Engineer: How does a small protein grip a surface where exposed leucines lie among histidines and charged side chains, so that covering the greasy parts also means accommodating the polar ones? That is the problem posed by our target, a BolA family transcriptional regulator from an unclassified Leptospira.

The target sequence is: MRTTRIKNLLTDNFSPSKMEIIDFTNEHRGHSGQDGSDETHIRLHIGGEVFEDLTLLESHRRIQDCLKAEFASGLHALEIHILK

The starting minibinder, 94 residues long, is: QELESLLEDFKWLFKMMQPKGASEEERMSQADIIKQIIVEELLHRSPEAEAKVEEYADKLDGLLKKHIKEGGEDWSEFFESNLDVLEELVAALQ

Co-folded model of the target and the binder:
């Protein structure tokens, strides 16, 4: 599961105090996921002490870098919301 | 030079915010996030320039929404097509 991998990666790298991962791939009719690549559209809500000292640009950069392998393996959209 | 570095950061931002398969509503949400990131970064660097940043943020917001309305699906294309506005925004804070 992509969401499980993302959860584990973000937990390991950021120790977030708040995190919600939403798979909204089914809102995109015409997408067929048959082999575990279904989770192509992810909305992430994440908060934690690490982000309080970062600008939004830096926060997005670190999260995107952390998850770059998921983009290489079929993640099409990641919408990030940094919780303060 | 700091101007060039900031523009490269914005270029990267637009590249990473690729809206593949995104609905118009999702592209609007992404545009709001892009604007928030740019505004915050500029205010972090030049807090005394709030009024100027707000003026250009409104202009940027309009351009982002126009891009979406015209069927634009590529934020990197938006960056390249509107580089002059982004350069002007960053230069106004120098």
């Amino acid at each position: 599961m992509r969401t499980t991998r993302i959860k584990n990666l973000l937990t390991d790298n950021f120790s977030p105090s708040k995190m919600e991962i939403i798979d909204f791939t089914n809102e995109h009719r015409g997408h067929s996921g048959q082999d575990g690549s279904d989770e192509t559209h992810i909305r992430l809500h994440i908060g934690g002490e690490v982000f309080e000292d970062l600008t939004l640009l830096e926060s997005h950069r670190r999260i995107q870098d952390c998850l770059k392998a998921e983009f290489a393996s079929g993640l099409h959209a990641l919408e990030i919301h940094i919780l303060k | 030079q700091e101007l060039e570095s900031l523009l490269e950061d914005f270029k990267w931002l637009f590249k990473m915010m690729q809206p593949k398969g995104a609905s118009e509503e999702e592209r609007m949400s992404q545009a709001d996030i892009i604007k928030q990131i740019i505004v915050e970064e500029l205010l972090h660097r030049s807090p005394e320039a709030e009024a100027k940043v707000e003026e250009y943020a409104d202009k940027l917001d309009g351009l982002l929404k126009k891009h979406i309305k015209e069927g634009g699906e590529d934020w990197s294309e938006f960056f390249e097509s509107n580089l002059d506005v982004l350069e002007e925004l960053v230069a106004a804070l120098q």

Analyst: Nothing here comes from an assay; all structures and effects on binding are computed predictions. Each step alters the template, meaning the best design so far, and is compared with it.

Engineer: What verdict would you give S29E+I33F for binding the target?

Analyst: Very unfavourable; predicted binding falls sharply. In the template's second helix, Ser29 hydrogen-bonds to the target's Glu79 and Ile33 rests against it. The variant cannot be placed reliably on the target. Charge repulsion or crowding could be responsible, but the substitutions cannot be judged separately. The template stays.

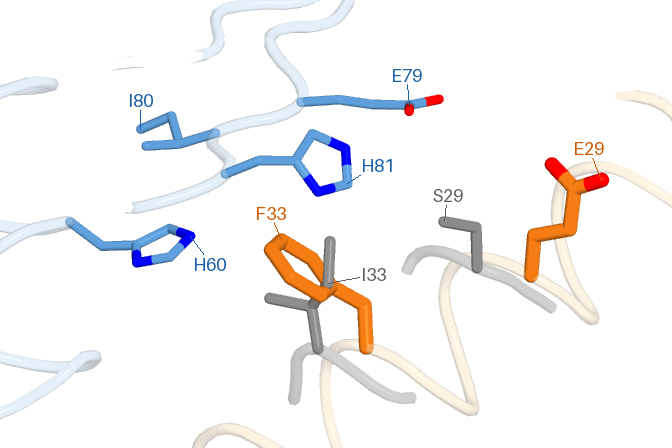
S29E+I33F, with old side chains in gray, new ones in orange, and target His60, Glu79, Ile80 and His81 in blue. Only one of the repeated predictions is pictured each time, with dashes for its possible hydrogen bonds; the discussion ignores those that don't recur across predictions.

Engineer: Is M16L+K20R tolerated without loss of affinity?

Analyst: No, predicted affinity drops. In the binder's first helix, leucine keeps Met16's contact with target Gln64. In the following loop, Lys20's backbone hydrogen bond to target His41 disappears, and arginine only grazes target Phe71 and His76. That missing bond may explain the decline. Neither substitution is kept.

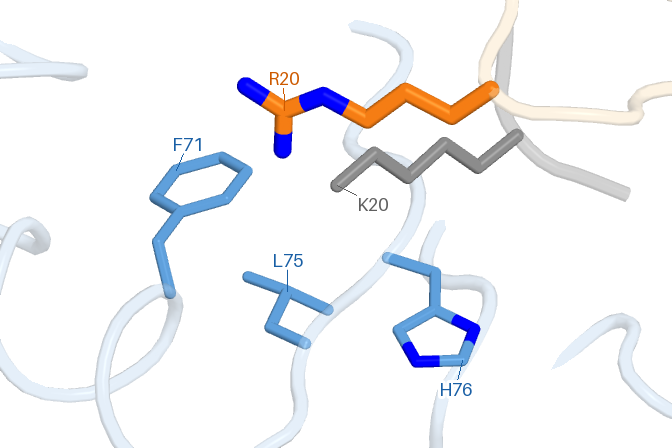
K20R beside target Phe71, Leu75 and His76.

Engineer: How would you categorise S29D+I37V: affinity-enhancing, affinity-reducing or affinity-neutral?

Analyst: About neutral in the prediction, so the template stands. Aspartate trades Ser29's hydrogen bond for a negative charge near target Glu79. Valine retains Ile37's contacts with target Leu56 and Leu57 but falls short of His60. Binder Glu41 settles against target Thr55, perhaps compensating.

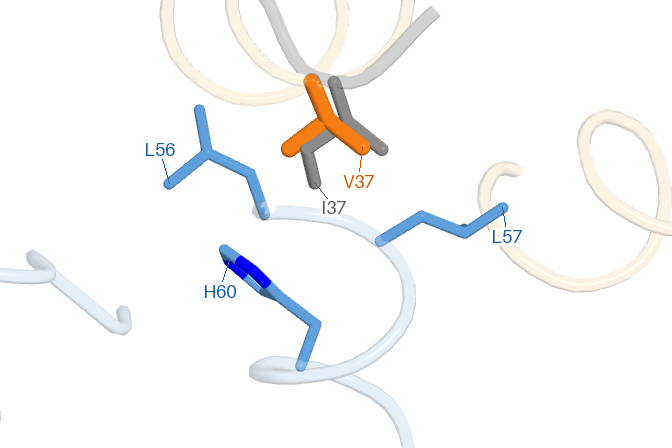
I37V with target Leu56, Leu57 and His60.

Engineer: What is your verdict on L13F+E26F?

Analyst: Unfavourable; modelled binding goes down. Binder Leu13 only brushes target Leu57, whereas phenylalanine lies against Leu57 and His60. In helix two, Phe26 keeps Glu26's contact with target Phe24, adds Ala77 and Glu79, and removes a like charge near Glu27. However, binder Trp12 loses target Leu57. Extra aromatic contact apparently need not help, and the pair is dropped.

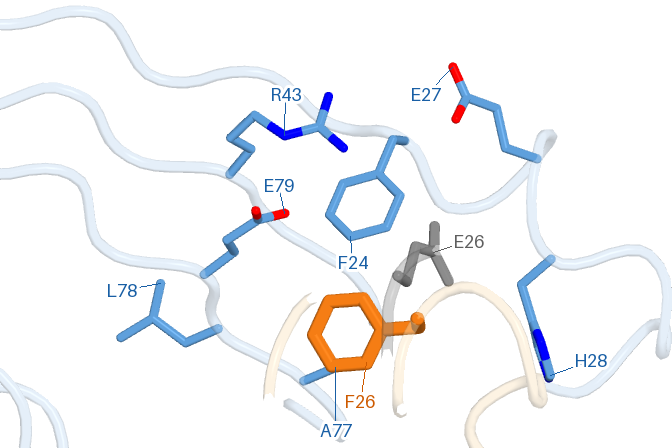
E26F among target Phe24, Glu27, Ala77 and Glu79.

Engineer: Is E40T tolerated?

Analyst: No, it is predicted to cost affinity and is set aside. Glu40, late in the binder's second helix, sits against target Thr55 and Leu56 and hydrogen-bonds to the Leu56 backbone. Threonine keeps only the packing with Leu56, probably being too short to make that bond.

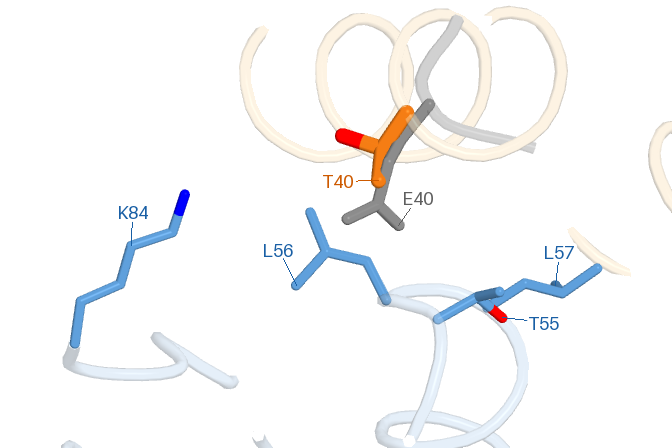
E40T near target Thr55, Leu56 and Leu57.

Engineer: Which category fits G21A+S23T?

Analyst: Affinity-enhancing, as computed. In the binder's loop, Gly21 makes a backbone hydrogen bond to target His28; Ala21 bonds to His41 as well. Thr23, like serine, merely skims His28. Binder Lys20 gains a backbone-to-backbone bond with target His76, while binder Pro19 and Glu41 nestle against target Ala77 and Thr55, respectively. Replacing flexible glycine may steady the loop, though neither substitution is tested alone. Both enter the template.

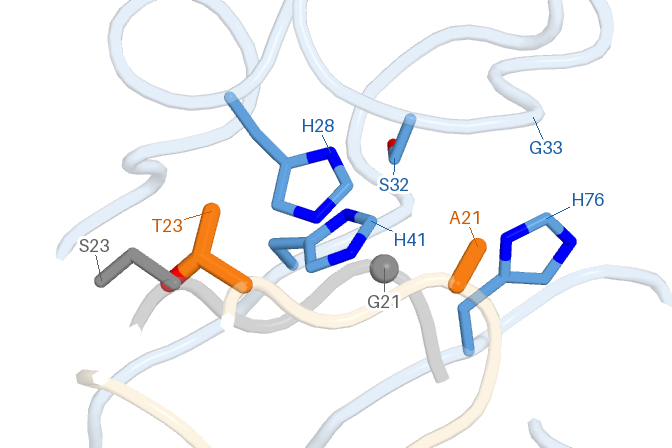
G21A+S23T with target His28, His41 and His76.

Engineer: What verdict does E26K get?

Analyst: Strongly unfavourable; expected binding drops steeply. In this template, Glu26 contacts target Phe24 and His28 and hydrogen-bonds to the latter. Lysine retains only unbonded contact with His28, and the binder's loop loses its new links to target Ala77 and His76. The glutamate may therefore help position the loop, and it stays.

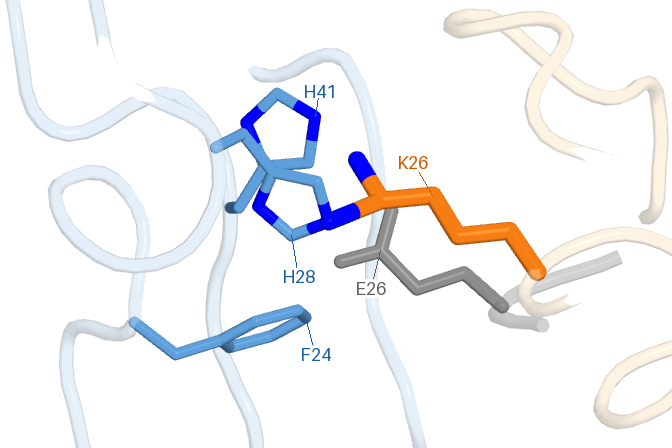
E26K alongside target Phe24, His28 and His41.

Engineer: Can the binder take W12S+A21D without losing affinity?

Analyst: Yes, and predicted affinity even improves. Trp12 in helix one covers target Leu57, Arg61 and Gln64, while serine finds no stable partner at this step. Binder Asp21 keeps alanine's backbone bonds and adds a hydrogen bond to target His76. Binder Asp9 and Met16 close in on target Arg61, and Met16 also on His60, although binder Ser29 loses its bond to Glu79. The new bond and repacking may outweigh the lost ring. This becomes the template.

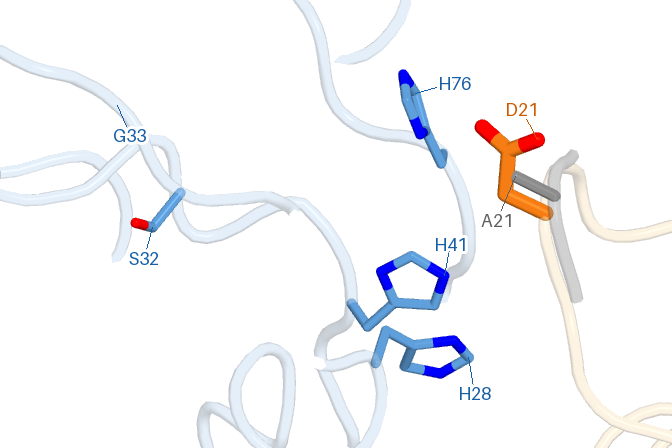
A21D amid target His28, His41 and His76.

Engineer: How would you classify I33N+I37Y?

Analyst: Severely affinity-reducing in the prediction, so both isoleucines remain. Binder Ile33 lightly touches target His60, Glu79, Ile80 and His81, while Ile37 fits against Leu56, Leu57 and His60. No trustworthy bound arrangement emerges for the variant. Asparagine's polarity or tyrosine's bulk could spoil this helix face.

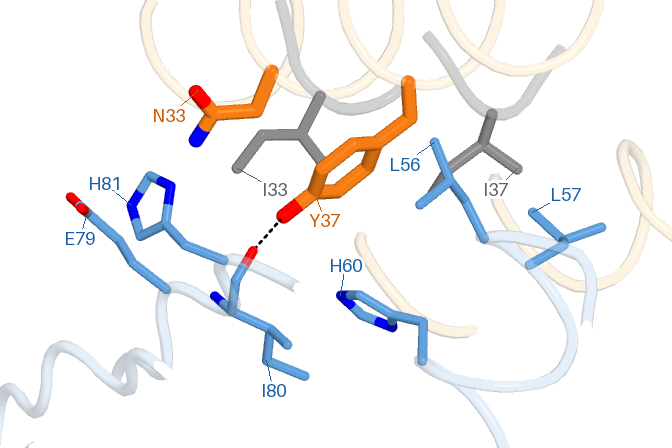
I33N+I37Y facing target Leu56, Leu57, His60 and Glu79.

Engineer: And your verdict on E26K+E40M?

Analyst: Very unfavourable; computed binding plunges, and the template is unchanged. Binder Glu26 hydrogen-bonds to target His28, and Glu40 to the backbone of target Leu56. With both carboxylates gone, the binder's placement is too uncertain to describe, plausibly because helix two loses anchors at both ends.

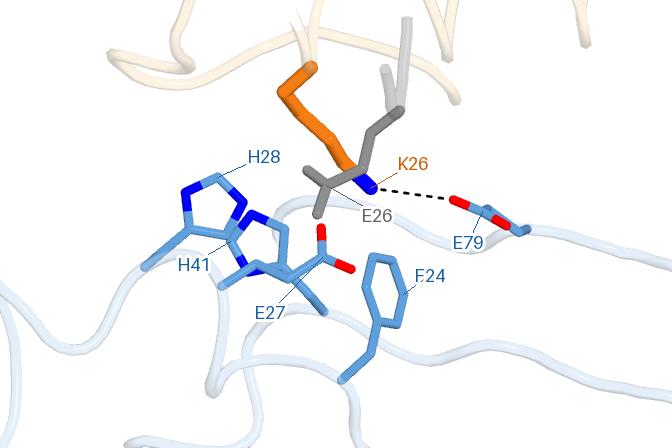
E26K with target Phe24, Glu27 and His28.

Engineer: Does affinity survive P19A+I33V?

Analyst: No, a large loss is predicted, and neither is kept. Binder Pro19 rests on target Ala77, whereas alanine only grazes His76 and Ala77. Valine keeps Ile33's faint contacts except that with target Glu79. Losing proline's rigidity may matter, but these modest contact changes hardly explain so large a drop.

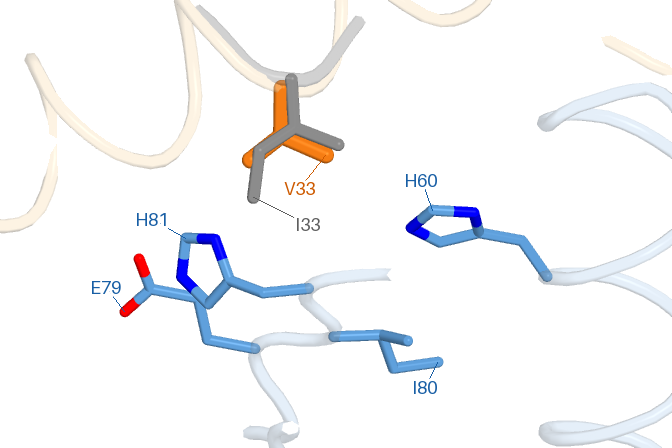
I33V opposite target His60, Glu79, Ile80 and His81.

Engineer: Which category does S29R fall into?

Analyst: Affinity-enhancing, by prediction. The template's Ser29 now scarcely reaches target Glu79. Arginine lies along it and forms a salt bridge, which seems to outweigh the nearby positive charge of target Arg43. Arg29 joins the template.

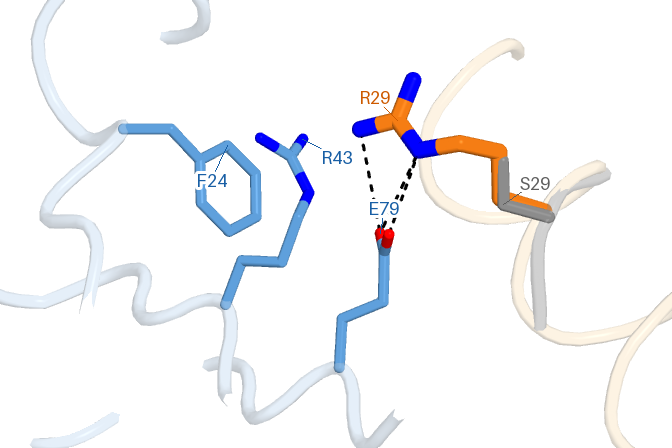
S29R near target Phe24, Arg43 and Glu79.

Engineer: How do you judge P19A+K20S for binding?

Analyst: Highly unfavourable; predicted binding falls a long way. Binder Pro19's hold on target Ala77 again fades, and serine loses Lys20's packing and backbone bond with target His76. Binder Asp9 and Met16 also loosen from target Arg61, and Met16 from His60. New contacts with target Phe71 and His41 apparently cannot compensate. The template keeps its loop.

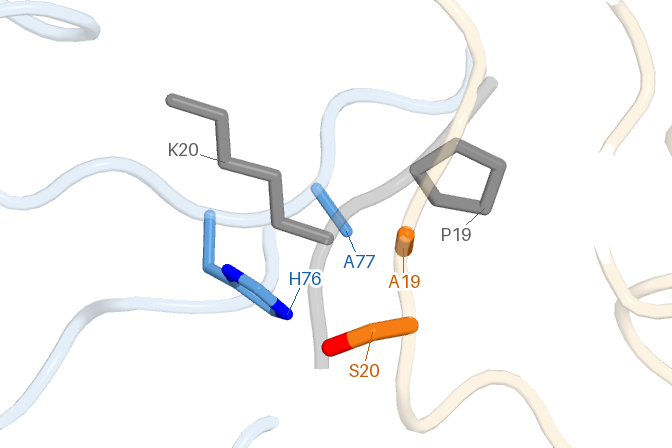
P19A+K20S beside target His76 and Ala77.

Engineer: Is Q36N+E41W tolerated without loss of affinity?

Analyst: No, modelled affinity is much lower, and the pair is discarded. In helix two, Asn36 only skims target Leu56, as glutamine does. Binder Glu41 hydrogen-bonds to target Thr55 and lies against Thr55 and Leu57; tryptophan manages just a glancing touch on Leu57. Helix one's contacts shift too, but losing Glu41's anchorage is a plausible cause.

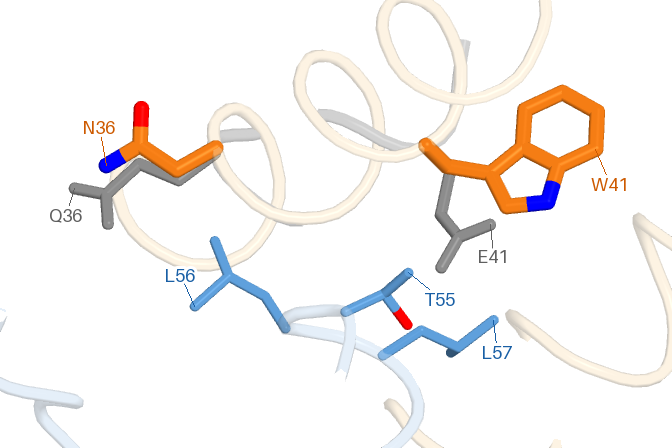
Q36N+E41W with target Thr55, Leu56 and Leu57.

Engineer: How would you categorise Y56L?

Analyst: Strongly affinity-reducing, as modelled. Neither tyrosine nor leucine at this position in the binder's third helix makes lasting target contact. Yet binder Met16 and Met17 leave target His60, and Met16 leaves Arg61, while binder Phe10 and Leu13 meet Leu57 and His60, respectively. Tyr56 may support the interface indirectly through the fold, and it is retained.

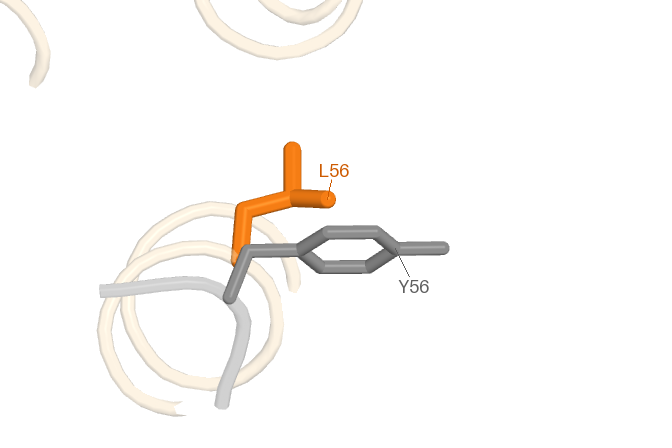
Y56L, with no target residue close enough to be drawn.

Engineer: What verdict would you give M16A+Q36E?

Analyst: Neutral; predicted binding is roughly flat, so the template holds. Alanine gives up Met16's contacts with target His60 and Arg61 and only brushes Gln64, while binder Asp9 loosens from Arg61. Glu36 sits closer against target Leu56 than glutamine does, and binder His44 meets target Thr55. The gains and losses may cancel.

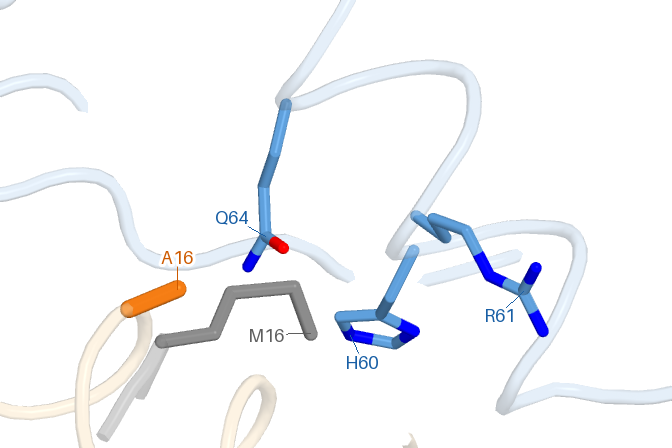
M16A beside target His60, Arg61 and Gln64.

Engineer: Which design comes out best overall?

Analyst: The one carrying W12S+G21D+S23T+S29R, predicted to bind far better than the start, with a confidently modelled interface.

Its sequence is: QELESLLEDFKSLFKMMQPKDATEEERMRQADIIKQIIVEELLHRSPEAEAKVEEYADKLDGLLKKHIKEGGEDWSEFFESNLDVLEELVAALQ

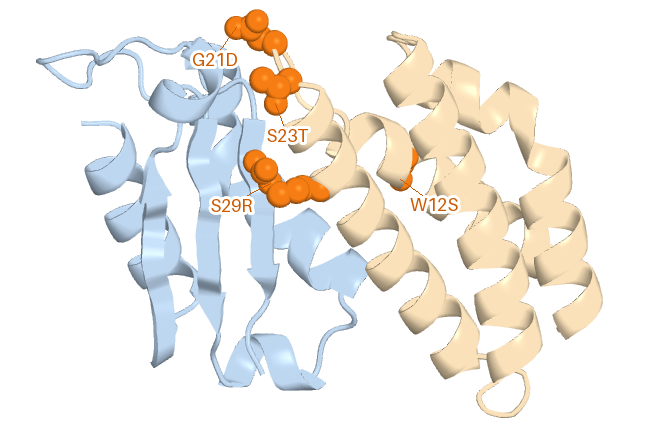
The final complex, with the target in pale blue, the binder in pale orange and side chains that differ from the start as orange spheres.

Engineer: So what does this target want from a binder?

Analyst: The predictions favour compact hydrophobic contact flanked by polar anchors. In helix two, that means aliphatic Ile37 against target Leu56, Leu57 and His60, with Glu40 and Glu41 bonding to the target's Leu56 backbone and Thr55. Further along the interface, they favour binder Glu26 near target Phe24 and His28, and long, positive Arg29 opposite target Glu79.

The preferred loop has Pro19 on target Ala77, with Lys20 and Asp21 engaging target His76 and His41. In helix one, Asp9 forms a salt bridge with target Arg61, which small Ser12 also hydrogen-bonds in the final model. Met16 adds packing but appears replaceable, at least alongside Q36E.

The predictions argue against reversing the charge at binder position 26, shortening Glu40, or putting leucine in place of Tyr56. Paired substitutions also warn, less conclusively, against removing Pro19 or Lys20 and against bulky aromatics on the binding face of helix two.